Mutating an antibody against the toxin RelE

The target is the addiction module toxin RelE from Planctomycetota: MAYRVEIDRQALKVMAGLPNKIQRQIAERIDSLADDPFPPDAEQIKGQVDIRRIRSGDYRIAYTIRKNILCVLVLRIGDRKDFYRYFDR

The starting binder is an antibody Fv: VH: EVQLQQSGAELVRPGASVKLSCTASGFTITKYYMHWVKQRPEQGLEWIGRIYPGDGNTEYDPSFQGKATITADTSSNTAYLELSSLTSEDTAVYYCTRDPYRFGLGLAYWGQGTSVTVSS VL: DIQMTQSPASLSASVGETVTITCRASGNIDGFLAWYQQKQGKSPQLLVYNAKVLEDGVPSRFSGSGSGTQYSLKINSLQPEDFGSYYCQHADQYSPYTFGGGTKLEVK

In silico complex, binder last:
């Protein structure tokens, strides 16, 4: 069963600002979530019950799953150095 | 290999309706937005609208509201464009298209186009 | 709704020249812009998405740039196969996919 994939507008802007090869790699990882939103490298973000994270090279992709409407929503895209600061308190 | 095969040319009278088809191979249409684009002779491209066949959701350019109806049949992997109340302004080539990714970003795959001629 | 204004409407150039086609949006589109090439009698082909990402198989002499409301497609060292029509498009997941009016690139 396939999921719809939506990307937060700000996450799309971050992706659009990246080098072409990196952008393409990230886009392909995100696209694959439609077939399997629970890939082996998916981990829950500490302190964020409904948010998961996957990897693409040095980049991290945070997303949530709306099972009732079969939708994956990508929330954030960032370099691993800066990615977790968004979620820090 | 992704392919979009469109139905053949149509010659129709003003006031009639026509229904064009676009059969996909190499992917399952329930997983992607399917788009339709109009090009009148010697004119540019006009986006008509799209459907997400997975849930049936549609979106149209406002200029095509009431003119165009986009549907899909998931069992035949086919999208449709119906045009109603045809006039000479509807004489055009109509393309079906798909984005490169399930989340969009542009129109990467194009059918061969279907010519519709509205003749009095 | 976003309107896309493309210029020039037509352009004559010689093989080996560098040309630039521009596209202006009526409001900020945040880089959600695609470029297409259409050769006479053929379906359009995607060249660029997200303003600057080349589609697979597109020669590196093509480049997209811009931000906000102003965008450009540059073709370095024009080749004979590059003549045809070019279109920009606002391609945002949450908005209508509005096209620009097109640019016809002709051999001088």
């Amino acid at each position: 069963m396939a999921y719809r994939v939506e990307i937060d507008r700000q996450a799309l802007k971050v992706m659009a600002g990246l080098p072409n090869k990196i952008q393409r790699q990230i886009a392909e990882r995100i696209d694959s979530l439609a077939d399997d939103p629970f890939p082996p490298d998916a981990e829950q973000i500490k302190g964020q019950v409904d948010i998961r994270r996957i990897r693409s090279g040095d980049y991290r992709i945070a997303y949530t799953i709306r099972k009732n409407i079969l939708c994956v929503l990508v929330l954030r895209i960032g370099d691993r150095k800066d990615f977790y600061r968004y979620f820090d308190r | 290999e992704v392919q979009l095969q469109q139905s053949g040319a149509e010659l129709v009278r003003p006031g009639a309706s026509v229904k064009l088809s676009c059969t996909a191979s190499g992917f399952t249409i329930t997983k992607y937005y399917m788009h339709w684009v109009k090009q009148r002779p010697e004119q540019g491209l006009e986006w008509i609208g799209r459907i997400y066949p997975g849930d049936g959701n549609t979106e149209y350019d406002p200029s095509f509201q009431g003119k165009a109806t986009i549907t899909a049949d998931t069992s035949s992997n086919t999208a449709y464009l119906e045009l109603s109340s045809l006039t000479s302004e509807d004489t055009a080539v109509y393309y079906c298209t798909r984005d490169p990714y399930r989340f969009g970003l542009g129109l990467a795959y194009w059918g061969q186009g279907t010519s519709v001629t509205v003749s009095s | 709704d976003i309107q896309m204004t493309q210029s020039p409407a037509s352009l004559s150039a010689s093989v080996g020249e560098t040309v630039t086609i521009t596209c202006r949006a009526s409001g900020n589109i945040d880089g959600f812009l695609a470029w297409y090439q259409q050769k006479q009698g053929k379906s359009p082909q995607l060249l660029v998405y997200n303003a600057k990402v080349l589609e697979d198989g597109v020669p590196s002499r093509f480049s997209g740039s811009g931000s906000g409301t102003q965008y450009s497609l540059k073709i370095n060292s024009l080749q004979p196969e590059d003549f045809g029509s070019y279109y920009c498009q606002h391609a945002d997941q949450y908005s209508p996919y509005t096209f620009g009016g097109g640019t016809k690139l002709e051999v001088k």

The site combines a helical surface with a short strand, from target Arg4 to Ile7. Target Val5, Ile7, Ala27 and Ile30 form a hydrophobic patch, with acidic Asp31 and Asp35 nearby, while Arg4, Arg9, Lys13 and Arg24 supply positive charge. Residues are numbered sequentially along each chain, not by an antibody scheme. All structures and effects on binding here are computed predictions, not measurements.

1. Against the target, the form carrying heavy-chain Y101Q and light-chain F32E/N50L is predicted to perform worse than the starting design. Originally, heavy-chain Tyr101 lies against target Ala27 and Asp31, light-chain Phe32 against Arg9 and Leu12, and light-chain Asn50 against Ala16, with a hydrogen bond to Gln23. The variant cannot be placed reliably, so its contacts are unknown. Losing the aromatic rings or the hydrogen bond could be responsible.

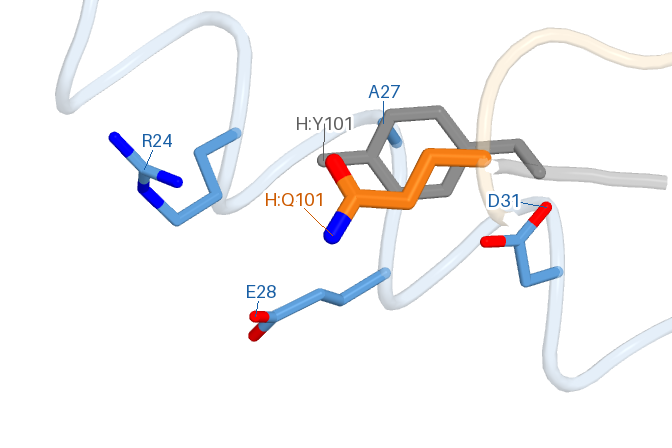
Heavy-chain Y101Q near target Arg24, Ala27, Glu28 and Asp31, with the old side chain gray, the new one orange and target residues blue. Throughout, dashed lines are the polar contacts of just the one model drawn; the text follows the consensus of the predictions, so the two can differ.

2. With light-chain D30W, the binder is expected to perform like the starting design, which stays in place. Asp30, in CDR-L1, forms salt bridges with target Arg9 and Lys13. Tryptophan gives these up but still rests against Lys13, and light-chain Phe32 loses contact with Arg9. A broad ring against lysine's hydrocarbon stem may roughly repay the lost charge pairing.

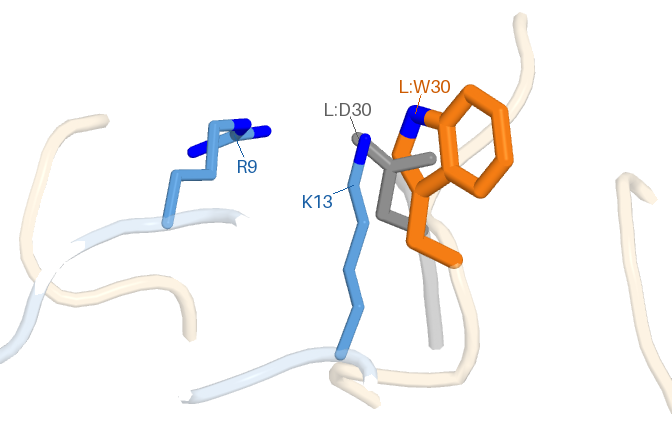
Light-chain D30W beside target Arg9 and Lys13.

3. The variant with heavy-chain K31I and light-chain L54I is predicted to bind more strongly than the starting design, and becomes the best design so far. In CDR-H1, Ile31 keeps lysine's contact with target Ala2 but drops its salt bridge to Asp35. Light-chain residue 54 hydrogen-bonds to target Arg24 through its backbone both before and after. No new contact explains the gain, and this design cannot separate the two mutations.

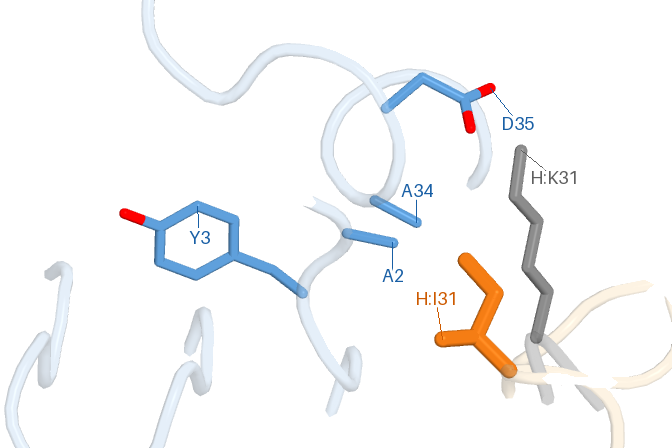
Heavy-chain K31I among target Ala2, Tyr3, Ala34 and Asp35.

4. Light-chain S95E is predicted to perform better than the best design so far, and is carried forward. Ser95, in CDR-L3, has no consistent contact with the target, whereas glutamate just reaches target Arg9. Elsewhere, heavy-chain Leu105 picks up target Met15 and light-chain Phe32 picks up Ala16. Negative charge near the arginine plausibly helps, though no salt bridge appears in this model.

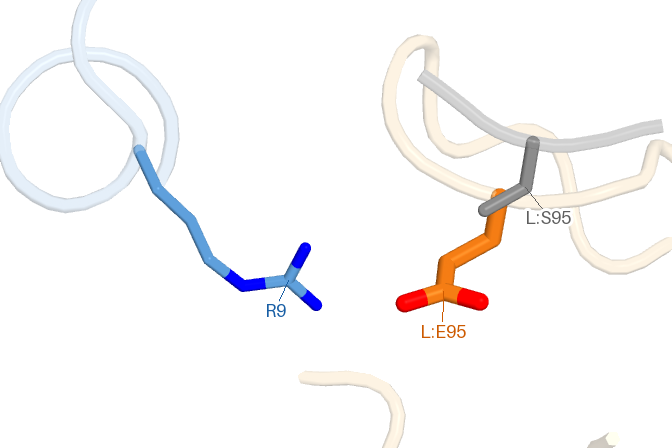
Light-chain S95E near target Arg9.

5. With light-chain D30W/F32L/Y49W, the binder is expected to outperform the best design so far, and all three mutations are kept. Trp30 again trades a salt bridge to target Lys13 for packing alone. Leu32 only grazes Leu12 and Ala16, where phenylalanine covered both as well as Lys13. In the framework, Tyr49 merely brushed target Arg24, but the larger Trp49 lies against Gln23 and Arg24. Light-chain Glu95 also settles against Arg9 and forms a salt bridge. The added packing and charge pairing may outweigh the losses, but no single mutation can be credited.

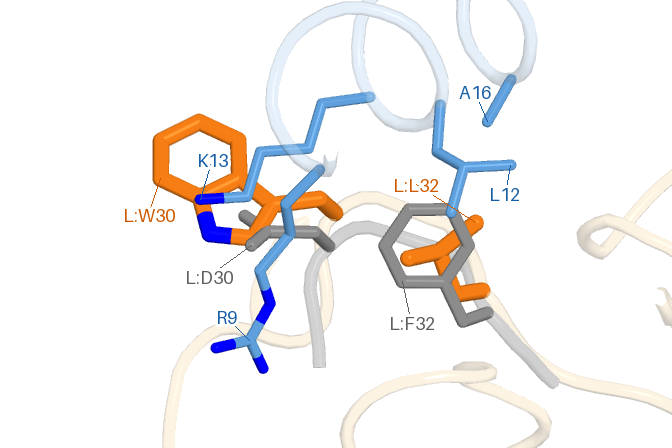
Light-chain D30W/F32L with target Arg9, Leu12, Lys13 and Ala16.

6. The light-chain L32N variant is predicted to bind more weakly than the best design so far, so leucine stays. Both side chains lightly touch target Leu12 and Ala16. Light-chain Gln93 gains a hydrogen bond to the backbone of target Ile7, but heavy-chain Leu105 loses Met15 and light-chain Glu95 no longer packs against Arg9. A polar amide probably suits this nonpolar spot poorly, since it sheds water without finding a hydrogen-bonding partner.

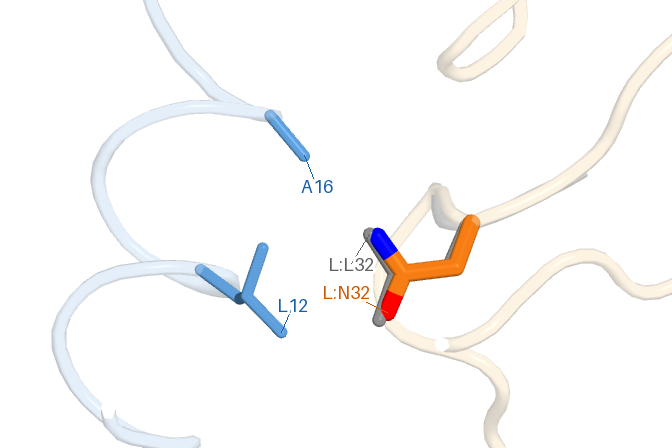
Light-chain L32N facing target Leu12 and Ala16.

7. The form with heavy-chain F103N and light-chain Y94M is predicted to perform far worse than the best design so far. Phe103, in CDR-H3, fills the patch of target Val5, Ile7, Ala27 and Ile30 and also touches Asp31. Tyr94 lies along target Ile7, Arg9 and Leu12 and hydrogen-bonds to the Ile7 backbone. The model finds no dependable placement for the variant. Small, polar asparagine seems a poor filler for the patch, and methionine lacks tyrosine's ring and hydroxyl, so either could be costly.

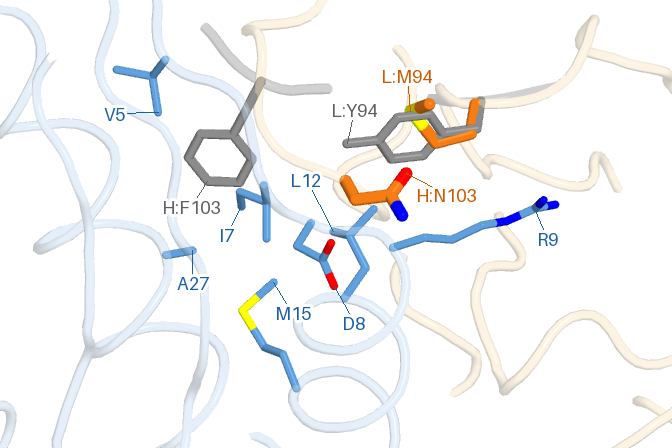
Heavy-chain F103N and light-chain Y94M, overlaid on the earlier design's pose, with target Val5, Ile7, Asp8, Arg9, Leu12, Met15 and Ala27.

8. With light-chain D56E, the binder is expected to perform like the best design so far, and the mutation is not kept. Asp56, in CDR-L2, forms a salt bridge with target Arg24, while the longer glutamate only skims it. That particular bridge seems to add little, although both residues keep a negative charge nearby.

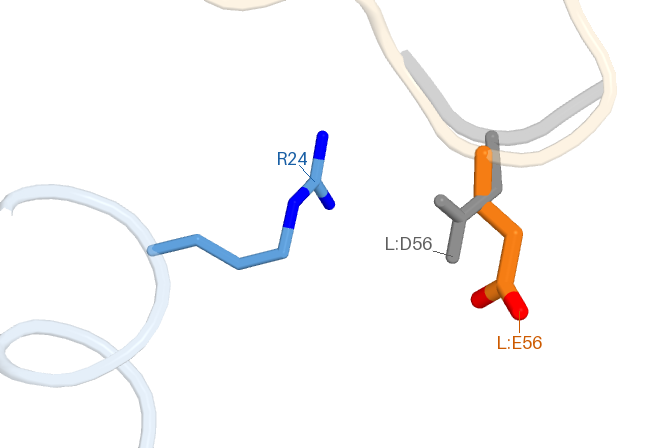
Light-chain D56E beside target Arg24.

9. The heavy-chain Y52N/Y101D variant is expected to bind far more weakly than the best design so far. Asn52 keeps tyrosine's contact with target Arg4 and adds a hydrogen bond, and heavy-chain Thr30 and Ile31 also reach Arg4, but heavy-chain Asp55 loses its salt bridge there. Tyr101 covered target Ala27, Glu28 and Asp31, whereas aspartate scarcely reaches Asp31. Heavy-chain Arg102 and Phe103 also loosen their hold on Asp31. Repulsion between Asp101 and this acidic surface is a likely cause, though it is not isolated.

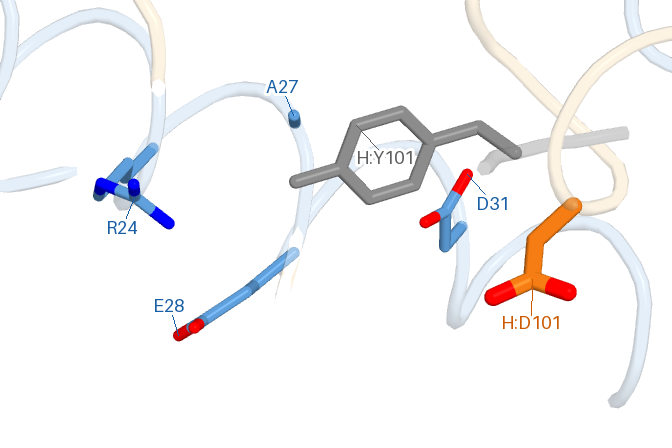
Heavy-chain Y101D near target Arg24, Ala27, Glu28 and Asp31.

10. Heavy-chain R102S/L105I is predicted to perform on a par with the best design so far, which is retained. Arg102 makes salt bridges to target Asp31 and Asp35 and touches Ala34. Serine keeps only the hydrogen bond from its own backbone to Asp31, and Ile105 loses leucine's contact with Met15. Meanwhile, light-chain Gln93 gains target Leu12 and light-chain Tyr94 gains Asp8. These gains may compensate, or the arginine's salt bridges may be worth less than they look.

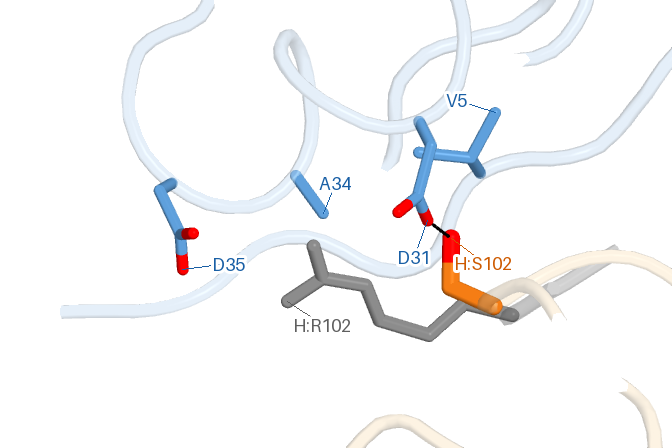
Heavy-chain R102S with target Val5, Asp31, Ala34 and Asp35.

11. With heavy-chain D55G/R102F/F103Y, the binder is expected to fall far short of the best design so far. Gly55 loses the salt bridge to target Arg4. Phe102 abandons arginine's bonds to Asp31 and Asp35 and takes over the hydrophobic patch, leaving Tyr103 only glancing contacts with Arg4, Val5 and Leu12. Other contacts shift too, with heavy-chain Tyr101 losing target Glu28 and Leu105 losing Met15. Filling the patch is apparently not enough when the surrounding contacts are disrupted.

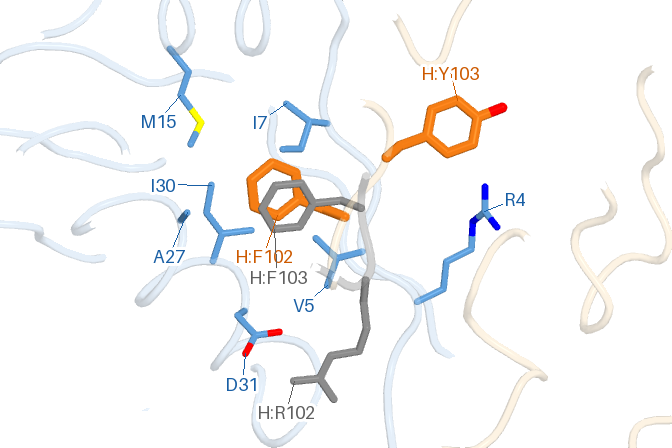
Heavy-chain R102F/F103Y with target Arg4, Val5, Ile7, Met15, Ala27, Ile30 and Asp31.

12. The light-chain L32M variant shows predicted binding on par with the best design so far, so leucine remains. Where leucine grazes target Leu12 and Ala16, methionine rests against Leu12 and Lys13, and light-chain Gln93 also reaches Leu12. Together with the asparagine result, this suggests that nonpolar character matters more here than exact shape.

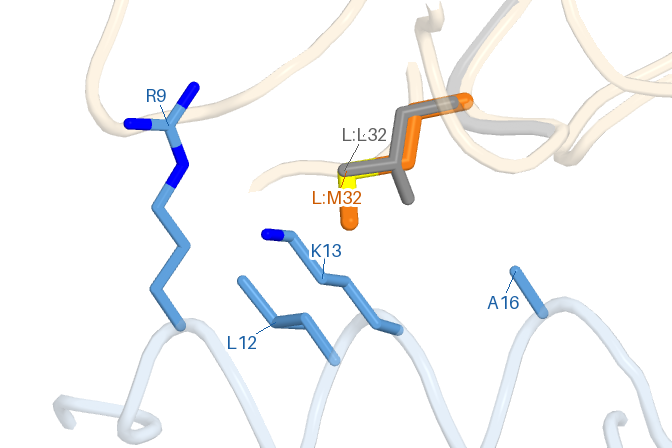
Light-chain L32M among target Arg9, Leu12, Lys13 and Ala16.

13. Light-chain Q93I is predicted to perform better than the best design so far, and is adopted. Neither the glutamine nor the isoleucine keeps a regular contact with the target at this stage. Heavy-chain Ile31 gains target Tyr3, while light-chain Tyr94 loses Leu12. These contacts do not explain the improvement, though a branched side chain might steady CDR-L3.

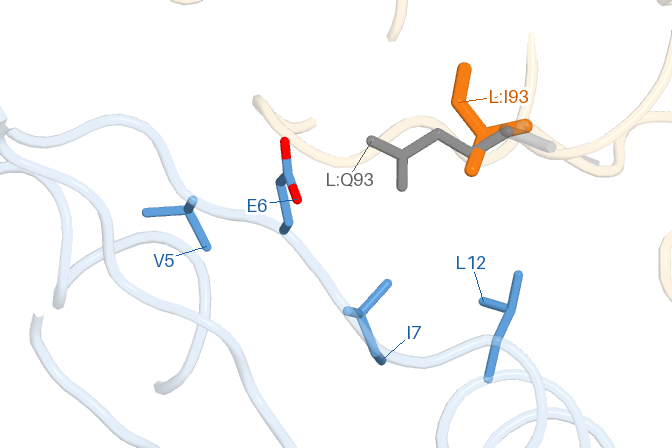
Light-chain Q93I near target Val5, Glu6, Ile7 and Leu12.

14. With heavy-chain R102A/L105V and light-chain D92G, the binder is expected to do much worse than the best design so far. Ala102 retains only its backbone hydrogen bond to target Asp31, Val105 loses Met15, and Gly92 gives up the salt bridge to Arg9. Light-chain Glu95 also stops packing against Arg9. Similar heavy-chain losses were tolerated in design 10, so suspicion falls on D92G, although alanine and valine could contribute.

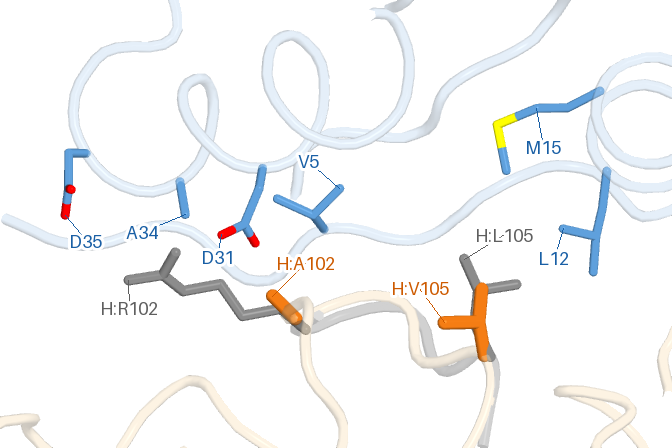
Heavy-chain R102A/L105V with target Val5, Leu12, Met15, Asp31, Ala34 and Asp35.

15. The light-chain I54L variant is predicted to bind on par with the best design so far, and isoleucine stays. Restoring the original leucine preserves the backbone hydrogen bond to target Arg24. The two seem interchangeable, which points to heavy-chain K31I as the likelier source of the gain in design 3.

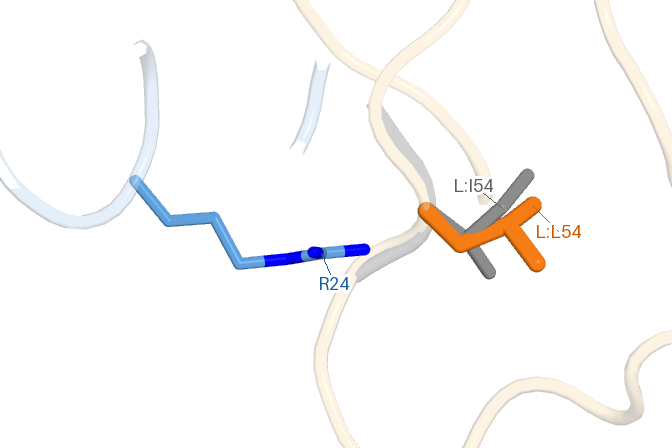
Light-chain I54L beside target Arg24.

The overall best is design 13, carrying heavy-chain K31I and light-chain D30W/F32L/Y49W/L54I/Q93I/S95E. It is predicted to bind far better than the starting design, with a confidently modelled interface.

Its sequence is: VH: EVQLQQSGAELVRPGASVKLSCTASGFTITIYYMHWVKQRPEQGLEWIGRIYPGDGNTEYDPSFQGKATITADTSSNTAYLELSSLTSEDTAVYYCTRDPYRFGLGLAYWGQGTSVTVSS VL: DIQMTQSPASLSASVGETVTITCRASGNIWGLLAWYQQKQGKSPQLLVWNAKVIEDGVPSRFSGSGSGTQYSLKINSLQPEDFGSYYCQHADIYEPYTFGGGTKLEVK

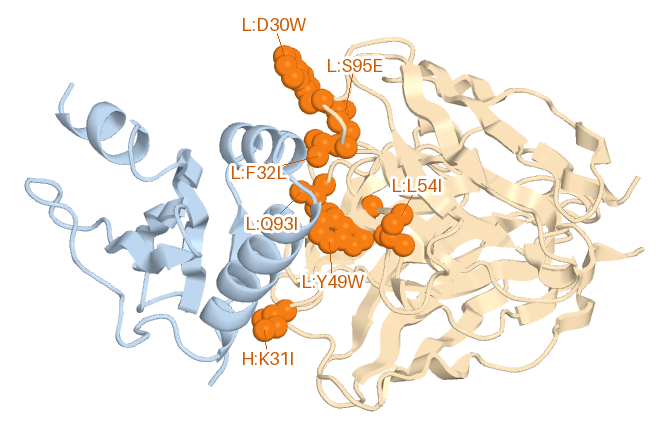
The final complex, with the target pale blue, the binder pale orange and side chains that differ from the start as orange spheres.

For this target, the predictions favor an aromatic core: heavy-chain Phe103 in the patch of target Val5, Ile7, Ala27 and Ile30, heavy-chain Tyr101 over Ala27, Glu28 and Asp31, and light-chain Tyr94 bonded to the Ile7 backbone. Every design that replaces one of these fares worse, though always with other mutations alongside.

Around that core, they favor acidic residues at light-chain 92 and 95 facing target Arg9, and a nonpolar leucine or methionine at light-chain 32 against Leu12. Isoleucine is favored at light-chain 93 and probably at heavy-chain 31. Light-chain Trp49, against target Gln23 and Arg24, belongs to a favorable combination. The salt bridges from light-chain 30 and 56 and heavy-chain 102 appear more dispensable. The changes to avoid are polar residues at the nonpolar contacts, negative charge beside target Glu28 and Asp31, and loss of the acidic partners for Arg9.